Designing a minibinder for a Schizosaccharomyces protein

The target is the Altered inheritance of mitochondria protein 19 homolog from Schizosaccharomyces.

Target sequence: MENKELRKSYFQRIYQSYIPAYAFGGALIASVPRAFKRPYGGPFVPGCLLCGGFNAIGGLAIASGDLTNGSGICTAWSIAYLMINATKSIKSFRLYPIALTTFATANAVGYGKTFMNEY

Starting binder, the first parent: SDERAFELALRLFFIIAGVIFDKLNGNFNPEAAEEAVEEADEIVEEAADDEELYEELKIHTFFFKIHVAYFKPAN

Here is the predicted structure of the unmutated complex.
Amino acid sequence: MENKELRKSYFQRIYQSYIPAYAFGGALIASVPRAFKRPYGGPFVPGCLLCGGFNAIGGLAIASGDLTNGSGICTAWSIAYLMINATKSIKSFRLYPIALTTFATANAVGYGKTFMNEY
Amino acid sequence: SDERAFELALRLFFIIAGVIFDKLNGNFNPEAAEEAVEEADEIVEEAADDEELYEELKIHTFFFKIHVAYFKPAN
Repeated sequence: MENKELRKSYFQRIYQSYIPAYAFGGALIASVPRAFKRPYGGPFVPGCLLCGGFNAIGGLAIASGDLTNGSGICTAWSIAYLMINATKSIKSFRLYPIALTTFATANAVGYGKTFMNEY
Repeated sequence: SDERAFELALRLFFIIAGVIFDKLNGNFNPEAAEEAVEEADEIVEEAADDEELYEELKIHTFFFKIHVAYFKPAN
């Protein structure tokens, strides 16, 4: 029962808004030019486009009032980002890939909890 | 090449985005979604000569197929 009393944490309130989805999606789309240079441990071009684009679409759905579908979209493609990129980013010991993977992890957890509460 | 990877990713993005926007607008059509899944699989197969690209597109298509399964109405 204590977990239900903690559902109002500011972490969970952040993931009831579109902002983390837009921020992560925007960061990935902004990474597309850099991804063409194949930076060590960083995401490849398709990952930036697809994960970034779908996180942005999920964020737009949340902004439009569809928290259930938007959080589900953001969760799915944050997990997809992690499946593709988490190991290589962590092994790179580079700030840029690790920061993106950290962001993806936070979004997967935050939007995942929001989605489970809404579904 | 990386330009080809960009092109195939864009094509896949628009196929999947079309289905997602149909759902968000209340226009989800299961038959059209299944056709979109087939088109997505064709794009993934176009990447079969590039293992890195193929694996990434396959993962995105996998999550798309999961998403479609969640969208299908119970009729």

All structures and outcomes here are computed predictions, untested by experiment.

What happens when the binder takes Glu3→Tyr, Ala9→Ile, Glu56→Ile and His67→Asn?

Prediction: The modelled interface deteriorates sharply. Ile9 adds contact with target Leu49 and Ile56 with target Pro46, but Asn67 only grazes target Ile73, where histidine packed. Binder Asp2 also loses its salt bridge to target Arg38. The losses may outweigh the added hydrophobic contact, though no single mutation can be blamed.

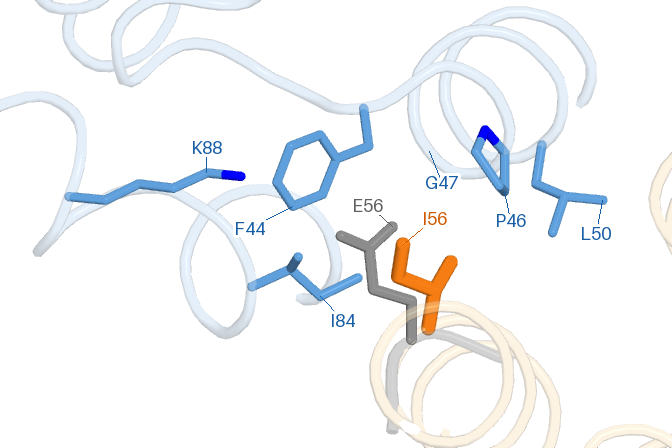
Glu56→Ile, with the old side chain gray, the new one orange, and target residues including Phe44, Pro46 and Ile84 blue. Throughout, dashed lines are the polar contacts of just the one model drawn; the text counts only contacts that most of the models share.

How does a design with Ala5→Asp, Phe13→Ala, Lys23→Arg and Leu24→Val fare?

Prediction: It falls far below the parent. Binder Phe13 lay against target Leu50, Gly53, Phe54 and Ile57, a hydrophobic patch that alanine hardly reaches. Asp5 loosens contact with target Phe44 and Pro46, and Val24 loses target Asn69. Lost packing is a likely cause.

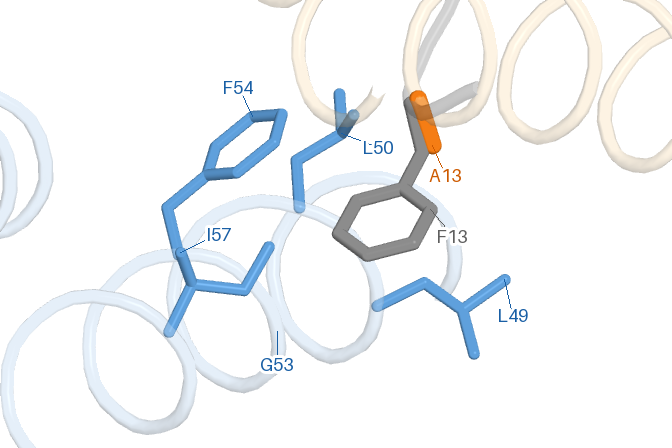
Phe13→Ala beside target Leu50, Gly53, Phe54 and Ile57.

What do Phe6→Leu and Ala9→Gly do together?

Prediction: The modelled interface holds roughly steady, and the parent stays. Leu6 keeps target Phe36 but gives up Val32, Val45 and Leu49, while Gly9 only brushes target Pro46 and Leu50. The contacts do not explain why this costs so little.

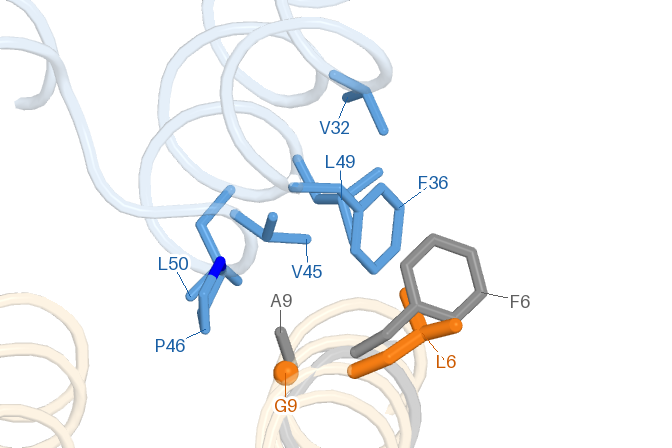
Phe6→Leu and Ala9→Gly near target Phe36, Pro46 and Leu50.

What follows from Ala5→Ser and Leu24→Thr?

Prediction: The modelled interface deteriorates. Ser5 keeps target Pro46 but loses Phe44, and Thr24 has no stable contact where leucine met target Ala61 and Asn69. Both positions become more polar, and threonine probably lacks leucine's reach.

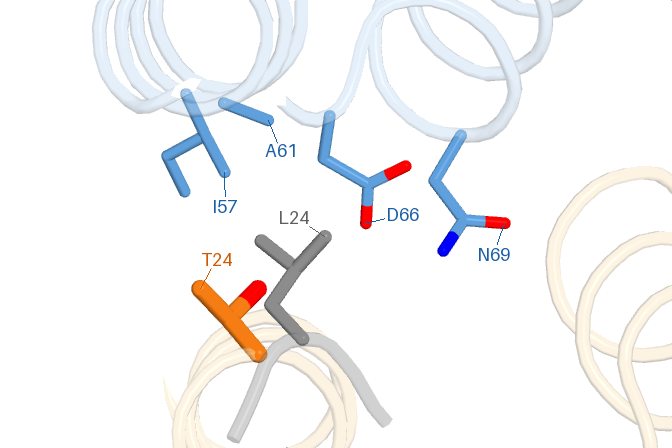
Leu24→Thr near target Ala61 and Asn69.

How do Ala9→Leu and Phe71→Leu affect the design?

Prediction: The result is a poorer modelled interface. Leu9 meets target Pro46 and Leu50 as alanine did, and binder position 71 still only skims target Asn69. Binder Asp2 loses target Phe36 and Arg38, as it did with Ile9, suggesting that bulk at position 9 displaces the start of the first helix.

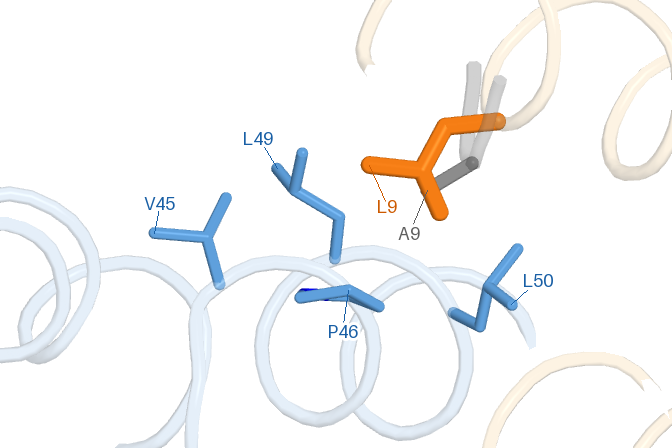
Ala9→Leu beside target Pro46, Leu49 and Leu50.

What is the effect of Asp2→Glu with Phe63→Met?

Prediction: Little changes overall, so neither is kept. The longer Glu2 retains the salt bridge to target Arg38 and also reaches Phe44. Met63 loses target Met83 but still covers Ala76, Trp77, Ile79 and Ala80, so a flexible hydrophobic chain seems able to replace much of the ring.

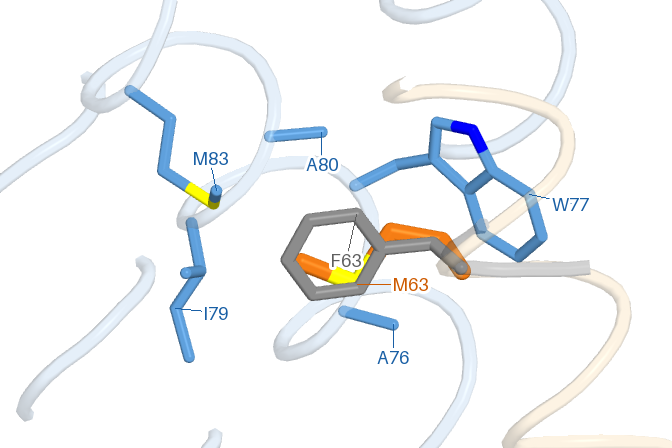
Phe63→Met among target Ala76, Trp77, Ile79, Ala80 and Met83.

What about Phe6→Trp and Phe71→Met?

Prediction: The design is about level with the parent, which stays. Trp6 occupies phenylalanine's site on target Val32, Phe36, Val45 and Leu49, which apparently has room for a larger ring. Met71 settles against target Asn69 and Phe115 without evident net benefit.

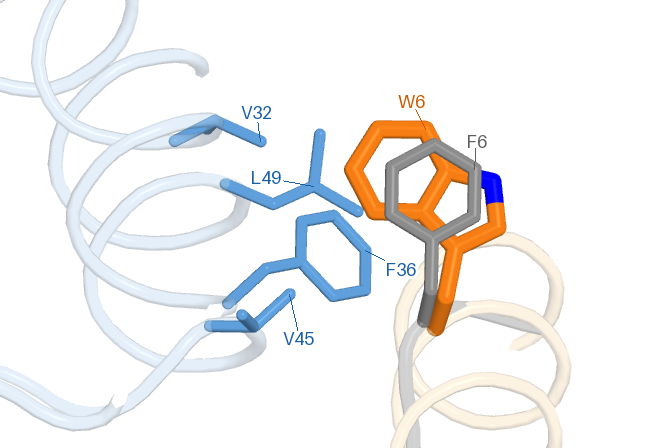
Phe6→Trp among target Val32, Phe36, Val45 and Leu49.

Suppose the binder carries Phe6→Met, Ile16→Lys, Glu52→Arg and Leu53→Lys. What results?

Prediction: The modelled interface deteriorates severely, with no reliable placement of the binder from which to read contacts. In the parent, Ile16 meets target Phe54 and Trp77, Leu53 meets target Phe44 and Pro46, and Glu52 pairs with target Arg38. Lysines would plausibly be costly to bury there, and Arg52 could repel the target's arginine.

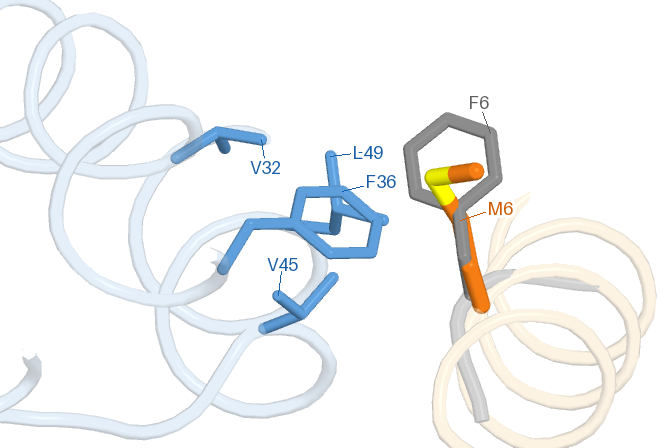
Phe6→Met with target Val32, Phe36, Val45 and Leu49.

How does Asp2→Glu fare alongside His60→Ile?

Prediction: The modelled interface improves, and this design becomes the parent. Glu2 keeps the salt bridge and now also lies along target Arg38. Ile60 retains target Leu50 and trades Cys51 for Pro46 and Trp77, while binder His67 gains a hydrogen bond to that tryptophan. Either mutation could contribute.

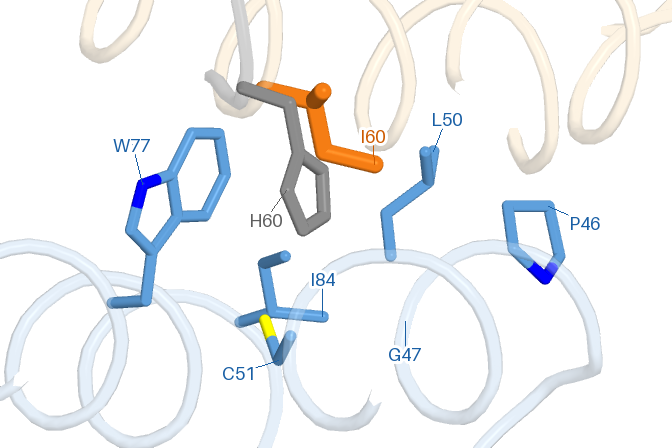
His60→Ile beside target Pro46, Leu50, Cys51 and Trp77.

What comes of Val37→Glu, Ile60→His, Thr61→Val and His67→Gln?

Prediction: Again the modelled interface improves, and all four carry forward. The restored His60 keeps target Leu50 and Trp77, while Gln67 rests on target Ile73 instead of bonding to Trp77. Binder Glu37 and Val61 make no lasting target contact, and the contacts offer no clear reason for the gain.

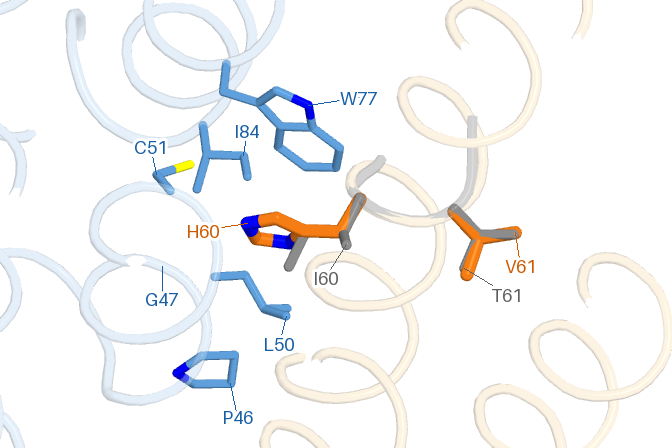
Ile60→His and Thr61→Val with target Pro46, Leu50 and Trp77.

What happens with Ala9→Gly and Pro73→Ser?

Prediction: The pair improves the modelled interface and enters the parent. Gly9 only grazes target Pro46 and Leu50, where alanine packed, and Ser73, like the proline, has no steady partner. Binder Tyr70 regains target Tyr119. Less crowding at position 9 or a more relaxed helix end might help, but the contacts cannot settle it.

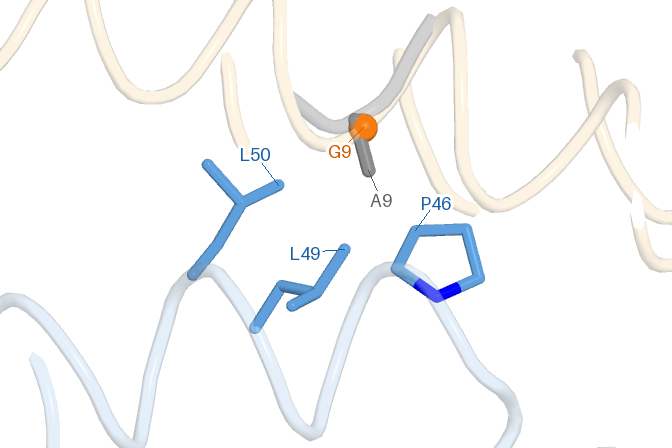
Ala9→Gly beside target Pro46, Leu49 and Leu50.

How does the design respond to Glu2→Phe and Tyr70→Phe?

Prediction: Its modelled interface deteriorates. Phe2 still touches target Phe36 and Arg38 but cannot form a salt bridge, and binder Glu52 loses its own bridge to that arginine. Phe70 keeps target Phe115 and Tyr119, making lost charge pairing the likelier cause.

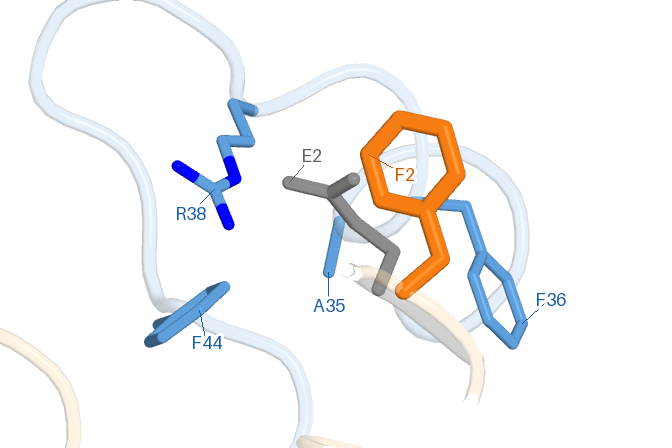
Glu2→Phe near target Phe36 and Arg38.

What do Glu56→Tyr and His60→Tyr bring?

Prediction: They bring a large deterioration. Tyr56 loses glutamate's hydrogen bond to the backbone of target Gly47. Tyr60 touches more of the target than histidine did, adding Pro46, Gly47, Cys51 and Ala80, but two large rings a helical turn apart may crowd this site.

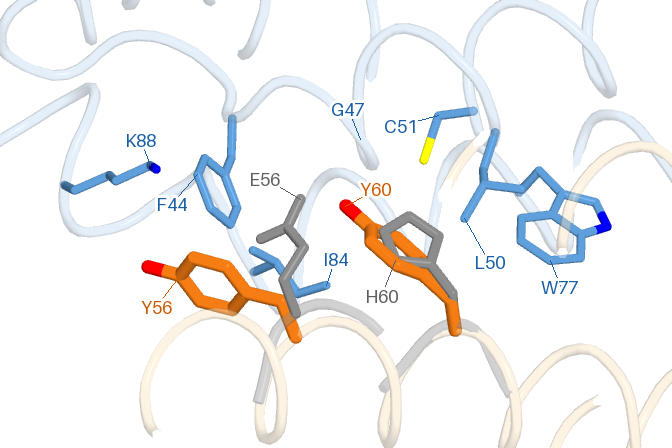
His60→Tyr and Glu56→Tyr near target Phe44, Gly47, Trp77 and Ile84.

Where do Glu3→Met and Phe64→Lys leave the design?

Prediction: It falls behind the parent. Met3 firms up a light contact with target Phe36, and Lys64, like the phenylalanine, scarcely meets target Trp77. Binder His60 loses target Ile84. These small shifts explain little; perhaps Phe64 supports the binder's own fold.

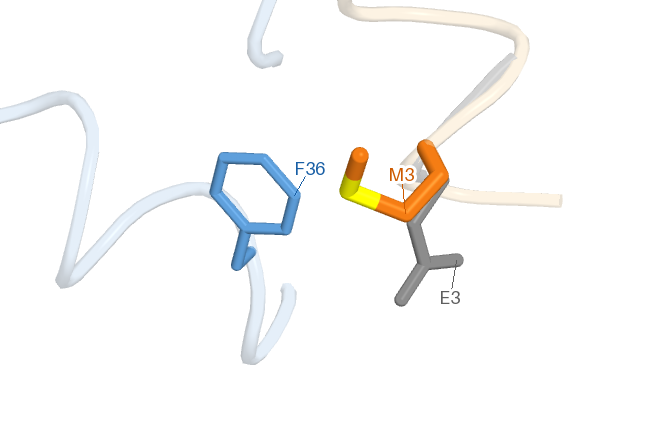
Glu3→Met beside target Phe36.

What results from Phe63→Leu and Gln67→Tyr?

Prediction: The modelled interface deteriorates markedly. Leu63 keeps target Trp77 and Ala80 but loses Ile79 and Met83. In this parent Gln67 hydrogen-bonds to target Trp77, whereas Tyr67 bonds to the backbone of target Gly72 and Ile73. Binder Tyr70 also loses target Phe115, so the new bonds apparently fail to repay the disturbed packing.

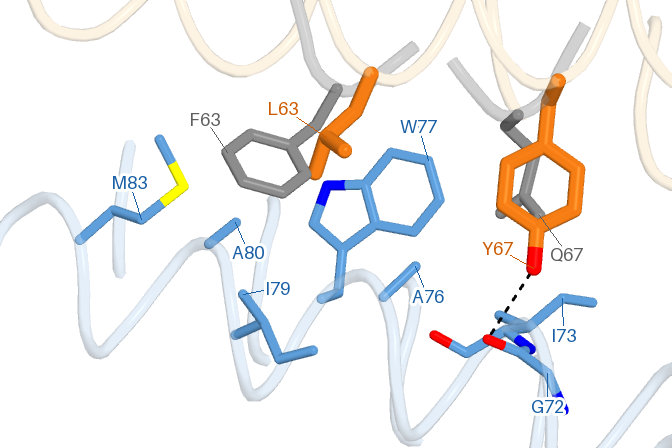
Phe63→Leu and Gln67→Tyr near target Gly72, Ile73, Trp77 and Met83.

How does a design with Phe6→Leu and His60→Pro compare?

Prediction: Its modelled interface is much poorer. Leu6 loses target Val32 and Leu49, and binder Glu2 loses its bridge to target Arg38. Pro60 keeps histidine's partners, but proline lacks the backbone NH that a helix uses for hydrogen bonding. Since Leu6 was tolerated earlier, helix distortion is the likelier explanation.

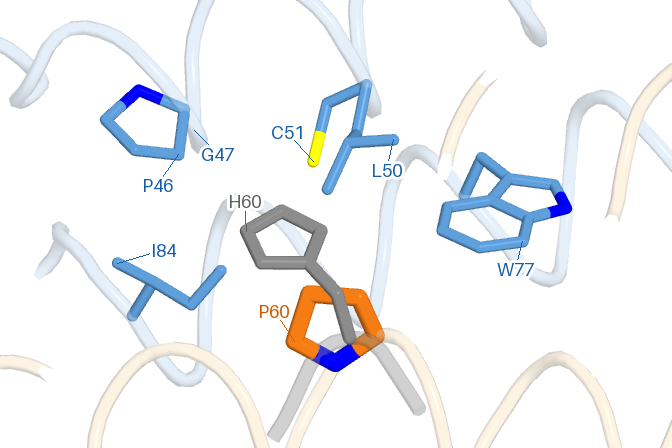
His60→Pro beside target Leu50, Trp77 and Ile84.

The best design overall carries Asp2→Glu, Ala9→Gly, Val37→Glu, Thr61→Val, His67→Gln and Pro73→Ser. Its interface is confidently predicted and greatly improved over the start.

Final sequence: SEERAFELGLRLFFIIAGVIFDKLNGNFNPEAAEEAEEEADEIVEEAADDEELYEELKIHVFFFKIQVAYFKSAN

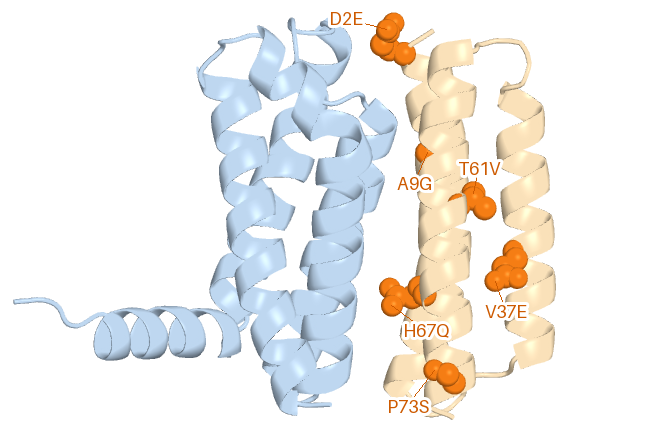
The whole final complex, with the target pale blue, the binder pale orange, and side chains that differ from the start as orange spheres.

The predictions favor a broad hydrophobic face built from the binder's first and third helices. On the first, an aromatic residue at 6 covers target Val32, Phe36, Val45 and Leu49, although leucine can be tolerated. Binder Phe13, Ile16, Ile20 and Phe21 cover the patch around target Phe54 and Ile57, and Leu24 reaches target Ala61. On the third, phenylalanine or perhaps methionine at 63 suits the surface around target Trp77 and Ile79, while Tyr70 meets target Phe115 and Tyr119.

Around this face, they favor acidic binder residues at 2 and 52 for target Arg38, Glu56 for the backbone of target Gly47, and glutamine or histidine at 67 near target Trp77. Binder positions 5 and 9 appear best kept small, and 60 accepts histidine or isoleucine. They disfavor charges facing the hydrophobic patches, shorter side chains at 13 and 24, paired tyrosines at 56 and 60, and proline in the middle of the third helix. Because every design changes several residues, these preferences remain inferences.